Interviewer: The target is a TrmB family transcriptional regulator from Halobacteria: MSQQLLTRAANETKPEIPTELDSTSSKLVYLYLRASGSCTIDELQASLDMQKISLYPLLKSLSKKGLVEGEGETYHLAS

The starting nanobody, numbered sequentially along its chain, is: EVQLLESGGGEVQPGGSLRLSCAASGFTFDNTYLSWYRQAPGKQREWVSTIDSDGDTYYAESVKGRFTISRDNAKNTLYLQMSSLRAEDTAVYYCAKMEWDEETEELLPSDYWGQGTLVTVKP

The predicted pose of the binder on its target:
Amino acid sequence: MSQQLLTRAANETKPEIPTELDSTSSKLVYLYLRASGSCTIDELQASLDMQKISLYPLLKSLSKKGLVEGEGETYHLAS
Amino acid sequence: EVQLLESGGGEVQPGGSLRLSCAASGFTFDNTYLSWYRQAPGKQREWVSTIDSDGDTYYAESVKGRFTISRDNAKNTLYLQMSSLRAEDTAVYYCAKMEWDEETEELLPSDYWGQGTLVTVKP
């Protein structure tokens, strides 16, 4: 009992990243949106030190995978 | 060889409009992300707008709602329709062929740059 619970507790403290995300930048955007709930493109640029011109293709790729949704200037994880 | 030729610049009063064109050759135009950049005197070149191969458009915050990027794949031509122009829009405007760098995971302009086209918004 205690060993299996300790193993599960250690796994639960580690963020889960969808396996279809194979780039560092897409993982960072995903994790940031999970932590923040929703963000504007400006907030992503400022927080992750990523240029908007590169963020737009990444967000589009995440949206095509069904992982992210955009509403106006705001992005969030899809349900 | 990649070639990019900008045109359509000129002098305009504040609130005015201009349409820039970029004739492109030497690459597969319709598969390519294309962008406009601008460089004001004494400043670094800055991103203005991008259109992707699906026709989706993206804009820097300073130009949203005033500028419209478009492309004509049959003519290998990129456009920038500028309206509600302000003094801070004064710059040399450049078009760019964009490339995805898989190592840095960034969308970057190629090394090729034309002479650009000057847009001057009178004070």

Designer: All structures and changes in binding here are predictions, not measurements.

Interviewer: What does Met98Asn/Pro109Leu/Ser110Thr do in the binder's CDR3 loop?

Designer: It is predicted to be neutral, so the starting design remains the running best. Residue 98 only grazes target Ile53 as either methionine or asparagine, and the other two make no lasting contact. Binder Glu105 adds hydrogen bonds to target Ser26 and the Asp22 backbone, without evident benefit.

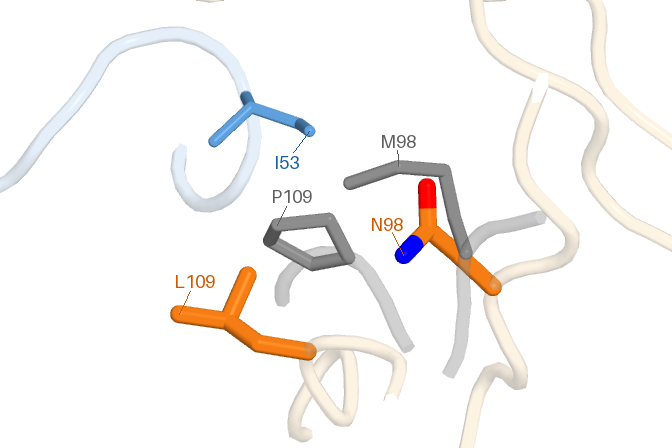
Met98Asn and Pro109Leu with target Ile53, showing old side chains in gray, new ones in orange and target residues in blue. Dashes in these pictures mark polar contacts in a single prediction; the description keeps to bonds found in a majority of the models.

Interviewer: And Asp56Arg/Glu105Tyr/Leu107Lys?

Designer: That candidate is predicted to bind much more weakly, and cannot be placed reliably. Originally, binder Asp56 forms a salt bridge with target Lys60, Glu105 lies along target Ser23 to Ser25, and Leu107 covers target Ile53 and Pro57. Arginine may repel the target lysine, but any of the edits could contribute.

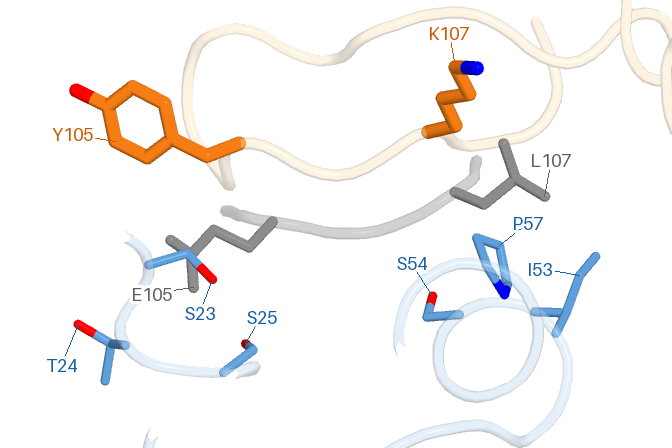
Glu105Tyr and Leu107Lys laid onto the earlier pose, with target Ser23, Thr24, Ser25, Ile53, Ser54 and Pro57.

Interviewer: What about Tyr58Gly in CDR2?

Designer: The calculation disfavors it. The binder's ring rests against target Tyr56, and with glycine the binding position becomes uncertain. Removing the side chain probably costs that packing and may loosen the backbone.

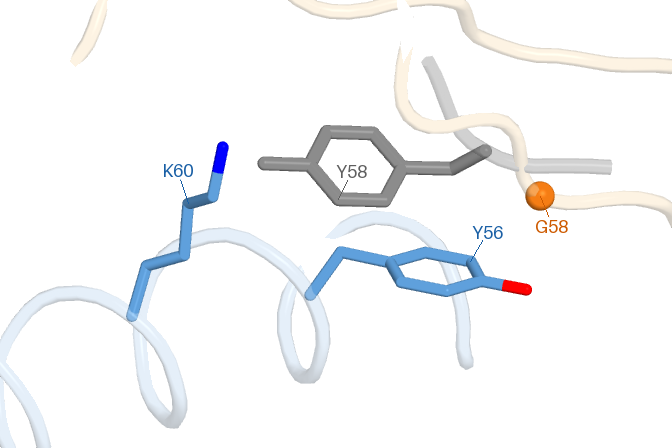
Tyr58Gly with target Tyr56 and Lys60.

Interviewer: How does Leu107Pro fare in CDR3?

Designer: It is predicted to be deleterious, with no dependable pose. Besides covering target Ile53 and Pro57, the leucine hydrogen-bonds through its backbone to target Ser54. Proline lacks an amide hydrogen and restricts the backbone, which may not suit this arrangement of the loop.

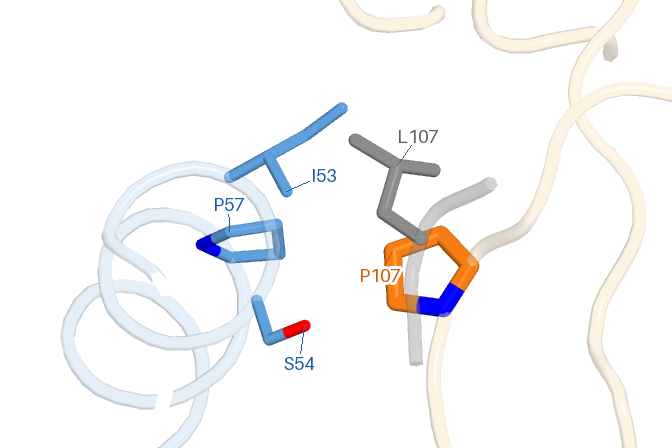
Leu107Pro with target Ile53, Ser54 and Pro57.

Interviewer: What happens with Thr28Phe/Glu106Asp/Ser110Thr?

Designer: Predicted binding is about unchanged, so these edits are not kept. Binder residues 28 and 110 stay off the target. Asp106 hydrogen-bonds to target Ser54, which the longer glutamate only brushed, and more hydrogen bonds appear elsewhere. Such bonds may merely replace ones made with water.

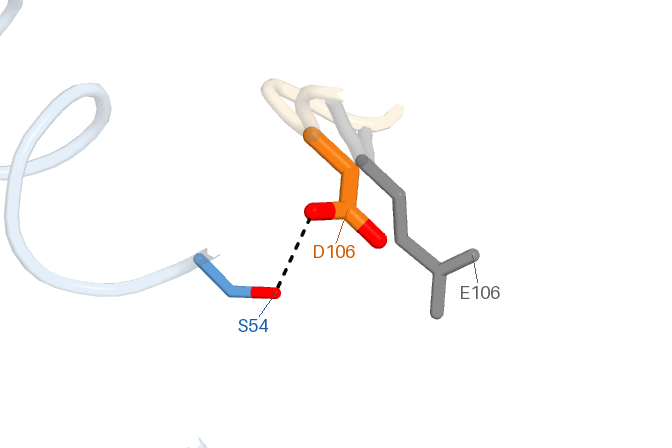
Glu106Asp with target Ser54, the old binder laid onto the new pose.

Interviewer: And Phe29Gly/Asp111Ile?

Designer: This candidate is predicted to bind more tightly and becomes the running best. Neither position, in CDR1 and CDR3 respectively, holds a contact before or after. Elsewhere, binder Trp100 and Glu102 engage target Ser61, and Glu105 bonds to the backbone of target Asp22. The effect may be indirect, through loop shape, and neither edit can be credited separately.

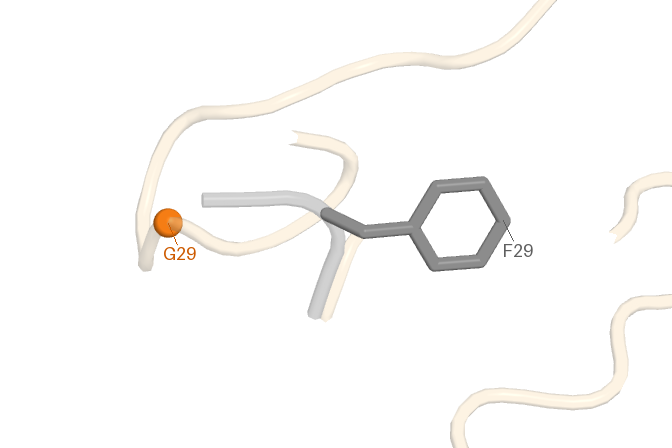
Phe29Gly, the old binder laid onto the new pose, with no target residue near enough to draw.

Interviewer: On that background, what does Tyr33Ser do?

Designer: It is strongly disfavored by the calculation. This CDR1 tyrosine lies against Pro57 in a target helix, and the serine variant has no convincing placement. A small polar side chain presumably cannot cover the proline as an aromatic ring does.

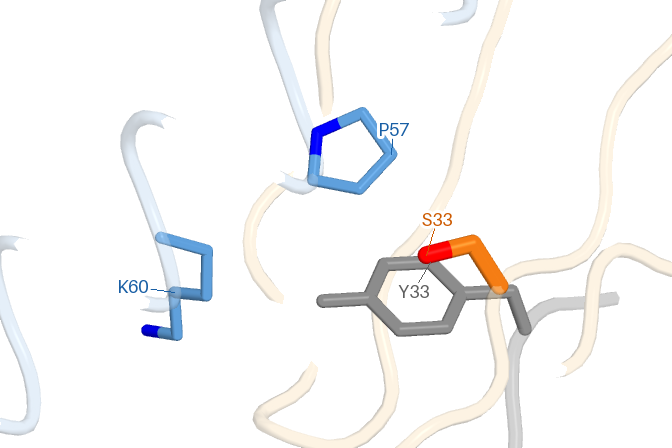
Tyr33Ser with target Pro57 and Lys60.

Interviewer: What about Tyr58Phe?

Designer: Weaker binding is predicted. Phenylalanine still meets target Tyr56, so the contacts don't explain the loss. With glycine also disfavored, the position seems to prefer the whole tyrosine, hydroxyl included.

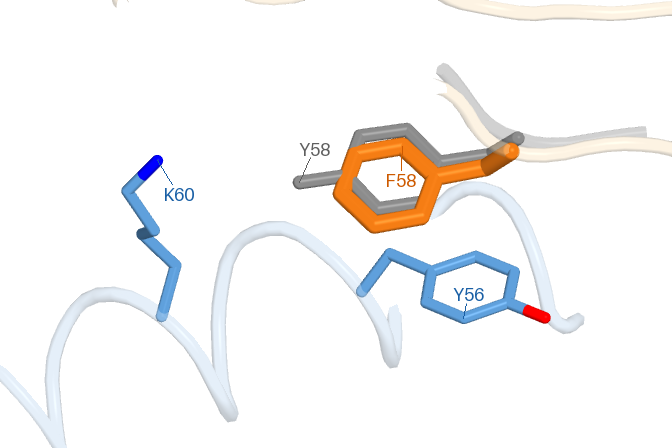
Tyr58Phe with target Tyr56 and Lys60.

Interviewer: How does Asp52Trp/Asp54Gln turn out in CDR2?

Designer: It is predicted to be highly deleterious, leaving the pose unresolved. Both aspartates form salt bridges with target Lys60, and Asp54 also reaches target Lys64. Losing their negative charge is a likely cause, although tryptophan's bulk could matter too.

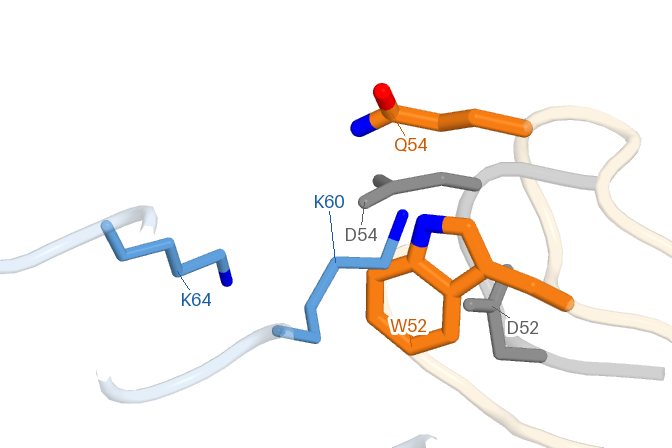
Asp52Trp and Asp54Gln with target Lys60 and Lys64.

Interviewer: And Gly29Phe/Met98Phe/Pro109Leu?

Designer: The calculation disfavors it heavily and finds no reliable pose. Of these binder residues, only Met98 has a steady contact beforehand, against target Ile53. A rigid ring might crowd that spot, but the other edits could also disturb the loops.

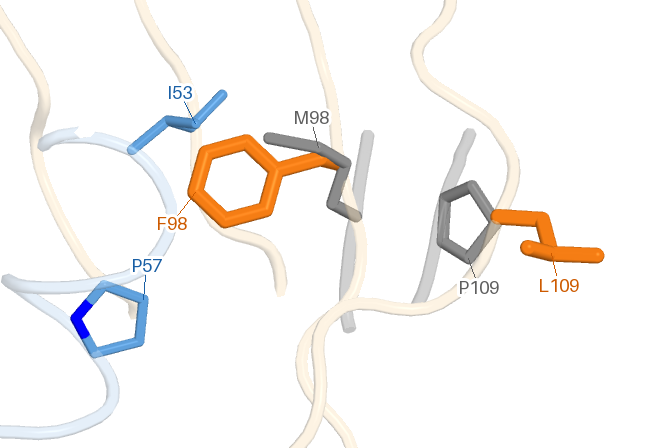
Met98Phe and Pro109Leu with target Ile53 and Pro57.

Interviewer: What comes of Gly29Phe/Met98His/Ile111Asp?

Designer: It is predicted to be neutral, and the running best stands. His98 only skims target Ile53, residues 29 and 111 remain out of contact, and binder Glu102 loses its bond to target Ser61. Binder Glu105 leaves the like-charged target Asp22, perhaps compensating. Since this candidate reverses both retained edits without clear cost, their benefit may depend on context.

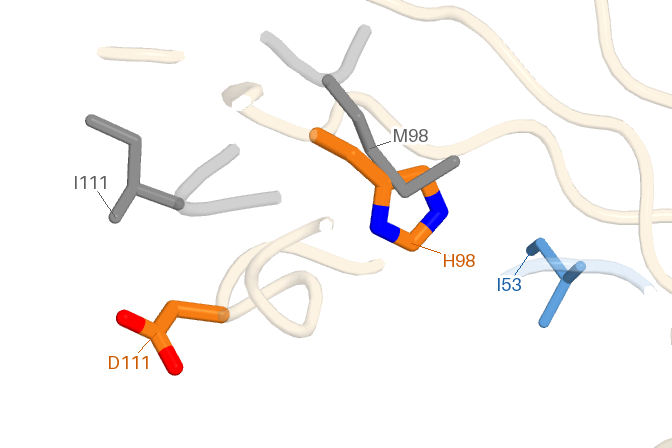
Met98His and Ile111Asp with target Ile53.

Interviewer: What about Thr28Phe/Thr104Ser/Leu107Pro?

Designer: Tighter binding is predicted, and all three edits join the running best. The pose shifts, with residue 107 trading target Ile53 and Pro57 for Ser54 and Leu58. Residue 28 remains out of contact, and 104 still just brushes target Ser23. Binder Ser35 now meets target Ile53, and framework Tyr37 hydrogen-bonds to target Gln51. Binder Trp47 leaves target Ile53, Asp54 loses target Lys64, and Glu61 moves away from the like charge of target Asp42.

Proline alone was disfavored in the starting design, so its effect apparently depends on the accompanying or earlier edits.

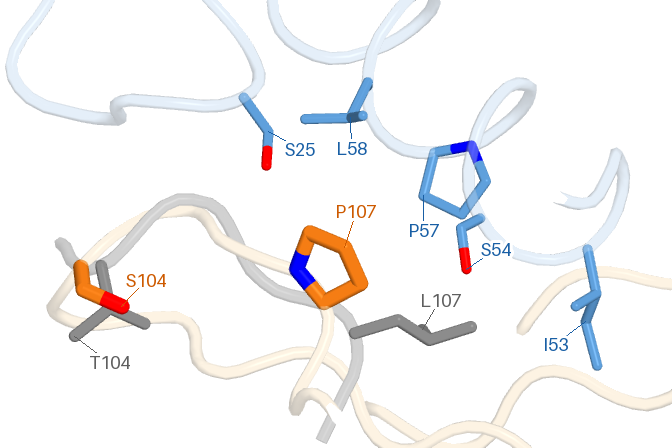
Leu107Pro and Thr104Ser with target Ser25, Ile53, Ser54, Pro57 and Leu58.

Interviewer: What does Met98Asn do by itself here?

Designer: It is favored by the calculation and carried forward. Methionine touches target Ile53 and Pro57, whereas asparagine keeps only Ile53, and binder Tyr33 and Thr50 gain packing against target Tyr56. The shorter side chain may let its neighbors settle closer. The same edit was part of a neutral candidate earlier, so the benefit may need this pose.

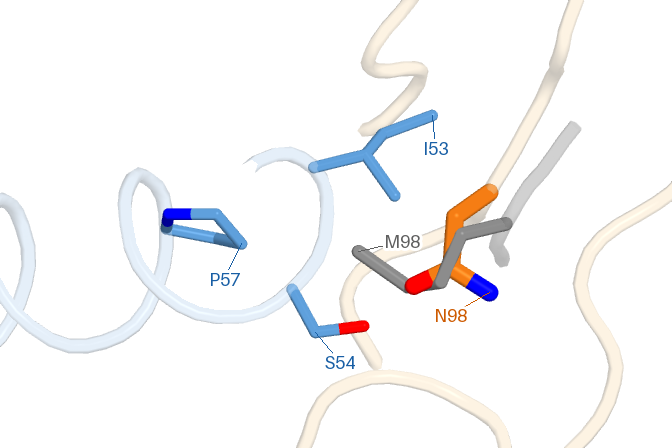
Met98Asn with target Ile53, Ser54 and Pro57.

Interviewer: And Asn98Val/Glu105Thr?

Designer: That pair is predicted to bind more weakly. Valine keeps the contact with target Ile53. Glu105, however, has a salt bridge to target Lys65 and a backbone hydrogen bond to target Ser23, and threonine makes neither. Binder Trp100 and Glu106 also lose contacts, though Tyr37 and Pro107 gain some. The missing charge is a plausible cause, but valine may share responsibility.

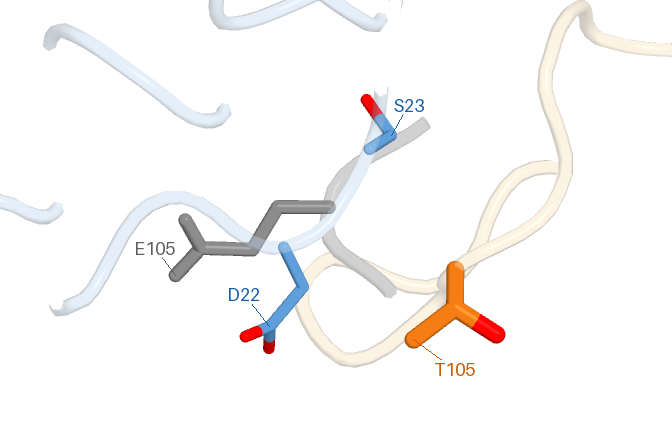
Glu105Thr with target Asp22 and Ser23, the old binder laid onto the new pose.

Interviewer: How does Asp54Thr/Ile111Val compare?

Designer: It is predicted to be deleterious. In the running best, Asp54 again pairs with target Lys60 and Lys64, while threonine offers only a hydrogen bond to Lys60. Ile111 now sits against target Gln51 and Ile53, but valine reaches only Ile53, and binder Tyr37 loses its bond to Gln51. Both lost charge and reduced packing could contribute.

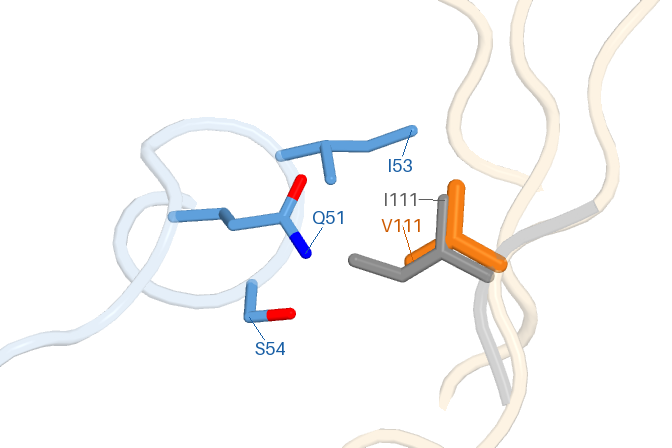
Ile111Val with target Gln51, Ile53 and Ser54.

Interviewer: What about Ile111Asp alone?

Designer: Much weaker binding is predicted. Aspartate gives up the packing against target Gln51 and Ile53, and binder Tyr33, Ser35 and Tyr37 lose contacts too, despite gains at Thr50 and Glu105. A charged group is probably costly beside the nonpolar Ile53. This edit appeared in a neutral candidate when residue 111 was off the target, suggesting that its importance grows once it joins the interface.

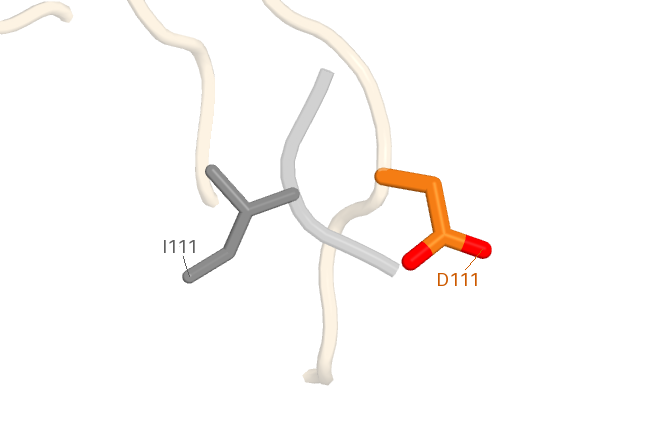
Ile111Asp, the old binder laid onto the new pose, with no target residue near enough to draw.

Interviewer: And Asp30Ser/Glu105Asp/Ile111Asp?

Designer: The calculation strongly disfavors it, yielding no trustworthy pose. Asp30 in CDR1 has no stable contact to lose, while shortening Glu105 might strain its salt bridge to target Lys65. Ile111Asp alone already brings a large predicted loss, so this says little about the other two.

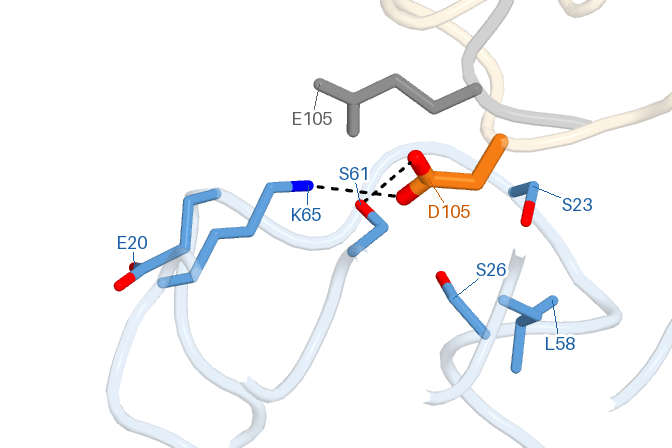
Glu105Asp with target Glu20, Ser23, Ser26, Leu58, Ser61 and Lys65.

Interviewer: Which design is best overall?

Designer: The one carrying Thr28Phe/Phe29Gly/Met98Asn/Thr104Ser/Leu107Pro/Asp111Ile. It is predicted to bind far more tightly than the start, with moderate confidence in the modelled interface. Its sequence is: EVQLLESGGGEVQPGGSLRLSCAASGFFGDNTYLSWYRQAPGKQREWVSTIDSDGDTYYAESVKGRFTISRDNAKNTLYLQMSSLRAEDTAVYYCAKNEWDEESEEPLPSIYWGQGTLVTVKP

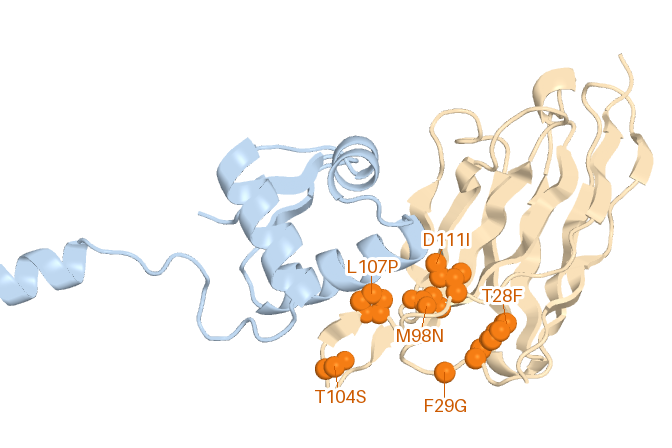
The final complex, with the target pale blue, the binder pale orange and side chains that differ from the start as orange spheres.

Interviewer: What does this target want from a binder?

Designer: The predictions favor acidic side chains facing its lysines: binder Asp52, Asp54 and Asp56 around target Lys60, Asp54 also reaching Lys64, and Glu105 at Lys65. They favor tyrosines at binder positions 33 and 58, against target Tyr56 and Pro57. Binder Trp47 and Trp100 extend that packing, and Glu106 hydrogen-bonds along target Ser23 to Ser25, though no candidate isolates their contributions.

Around target Gln51 and Ile53, the final pose prefers nonpolar isoleucine at binder position 111, and asparagine over methionine at 98. Proline at 107 fits against target Ser54 and Leu58, but is favored only in combination with other edits.

The predictions argue against trimming either tyrosine, replacing the CDR2 acids with neutral or positive residues, or putting aspartate at 111 once it faces the target. Extra hydrogen bonds alone do not ensure tighter predicted binding, and an edit deserves a fresh look whenever the pose shifts.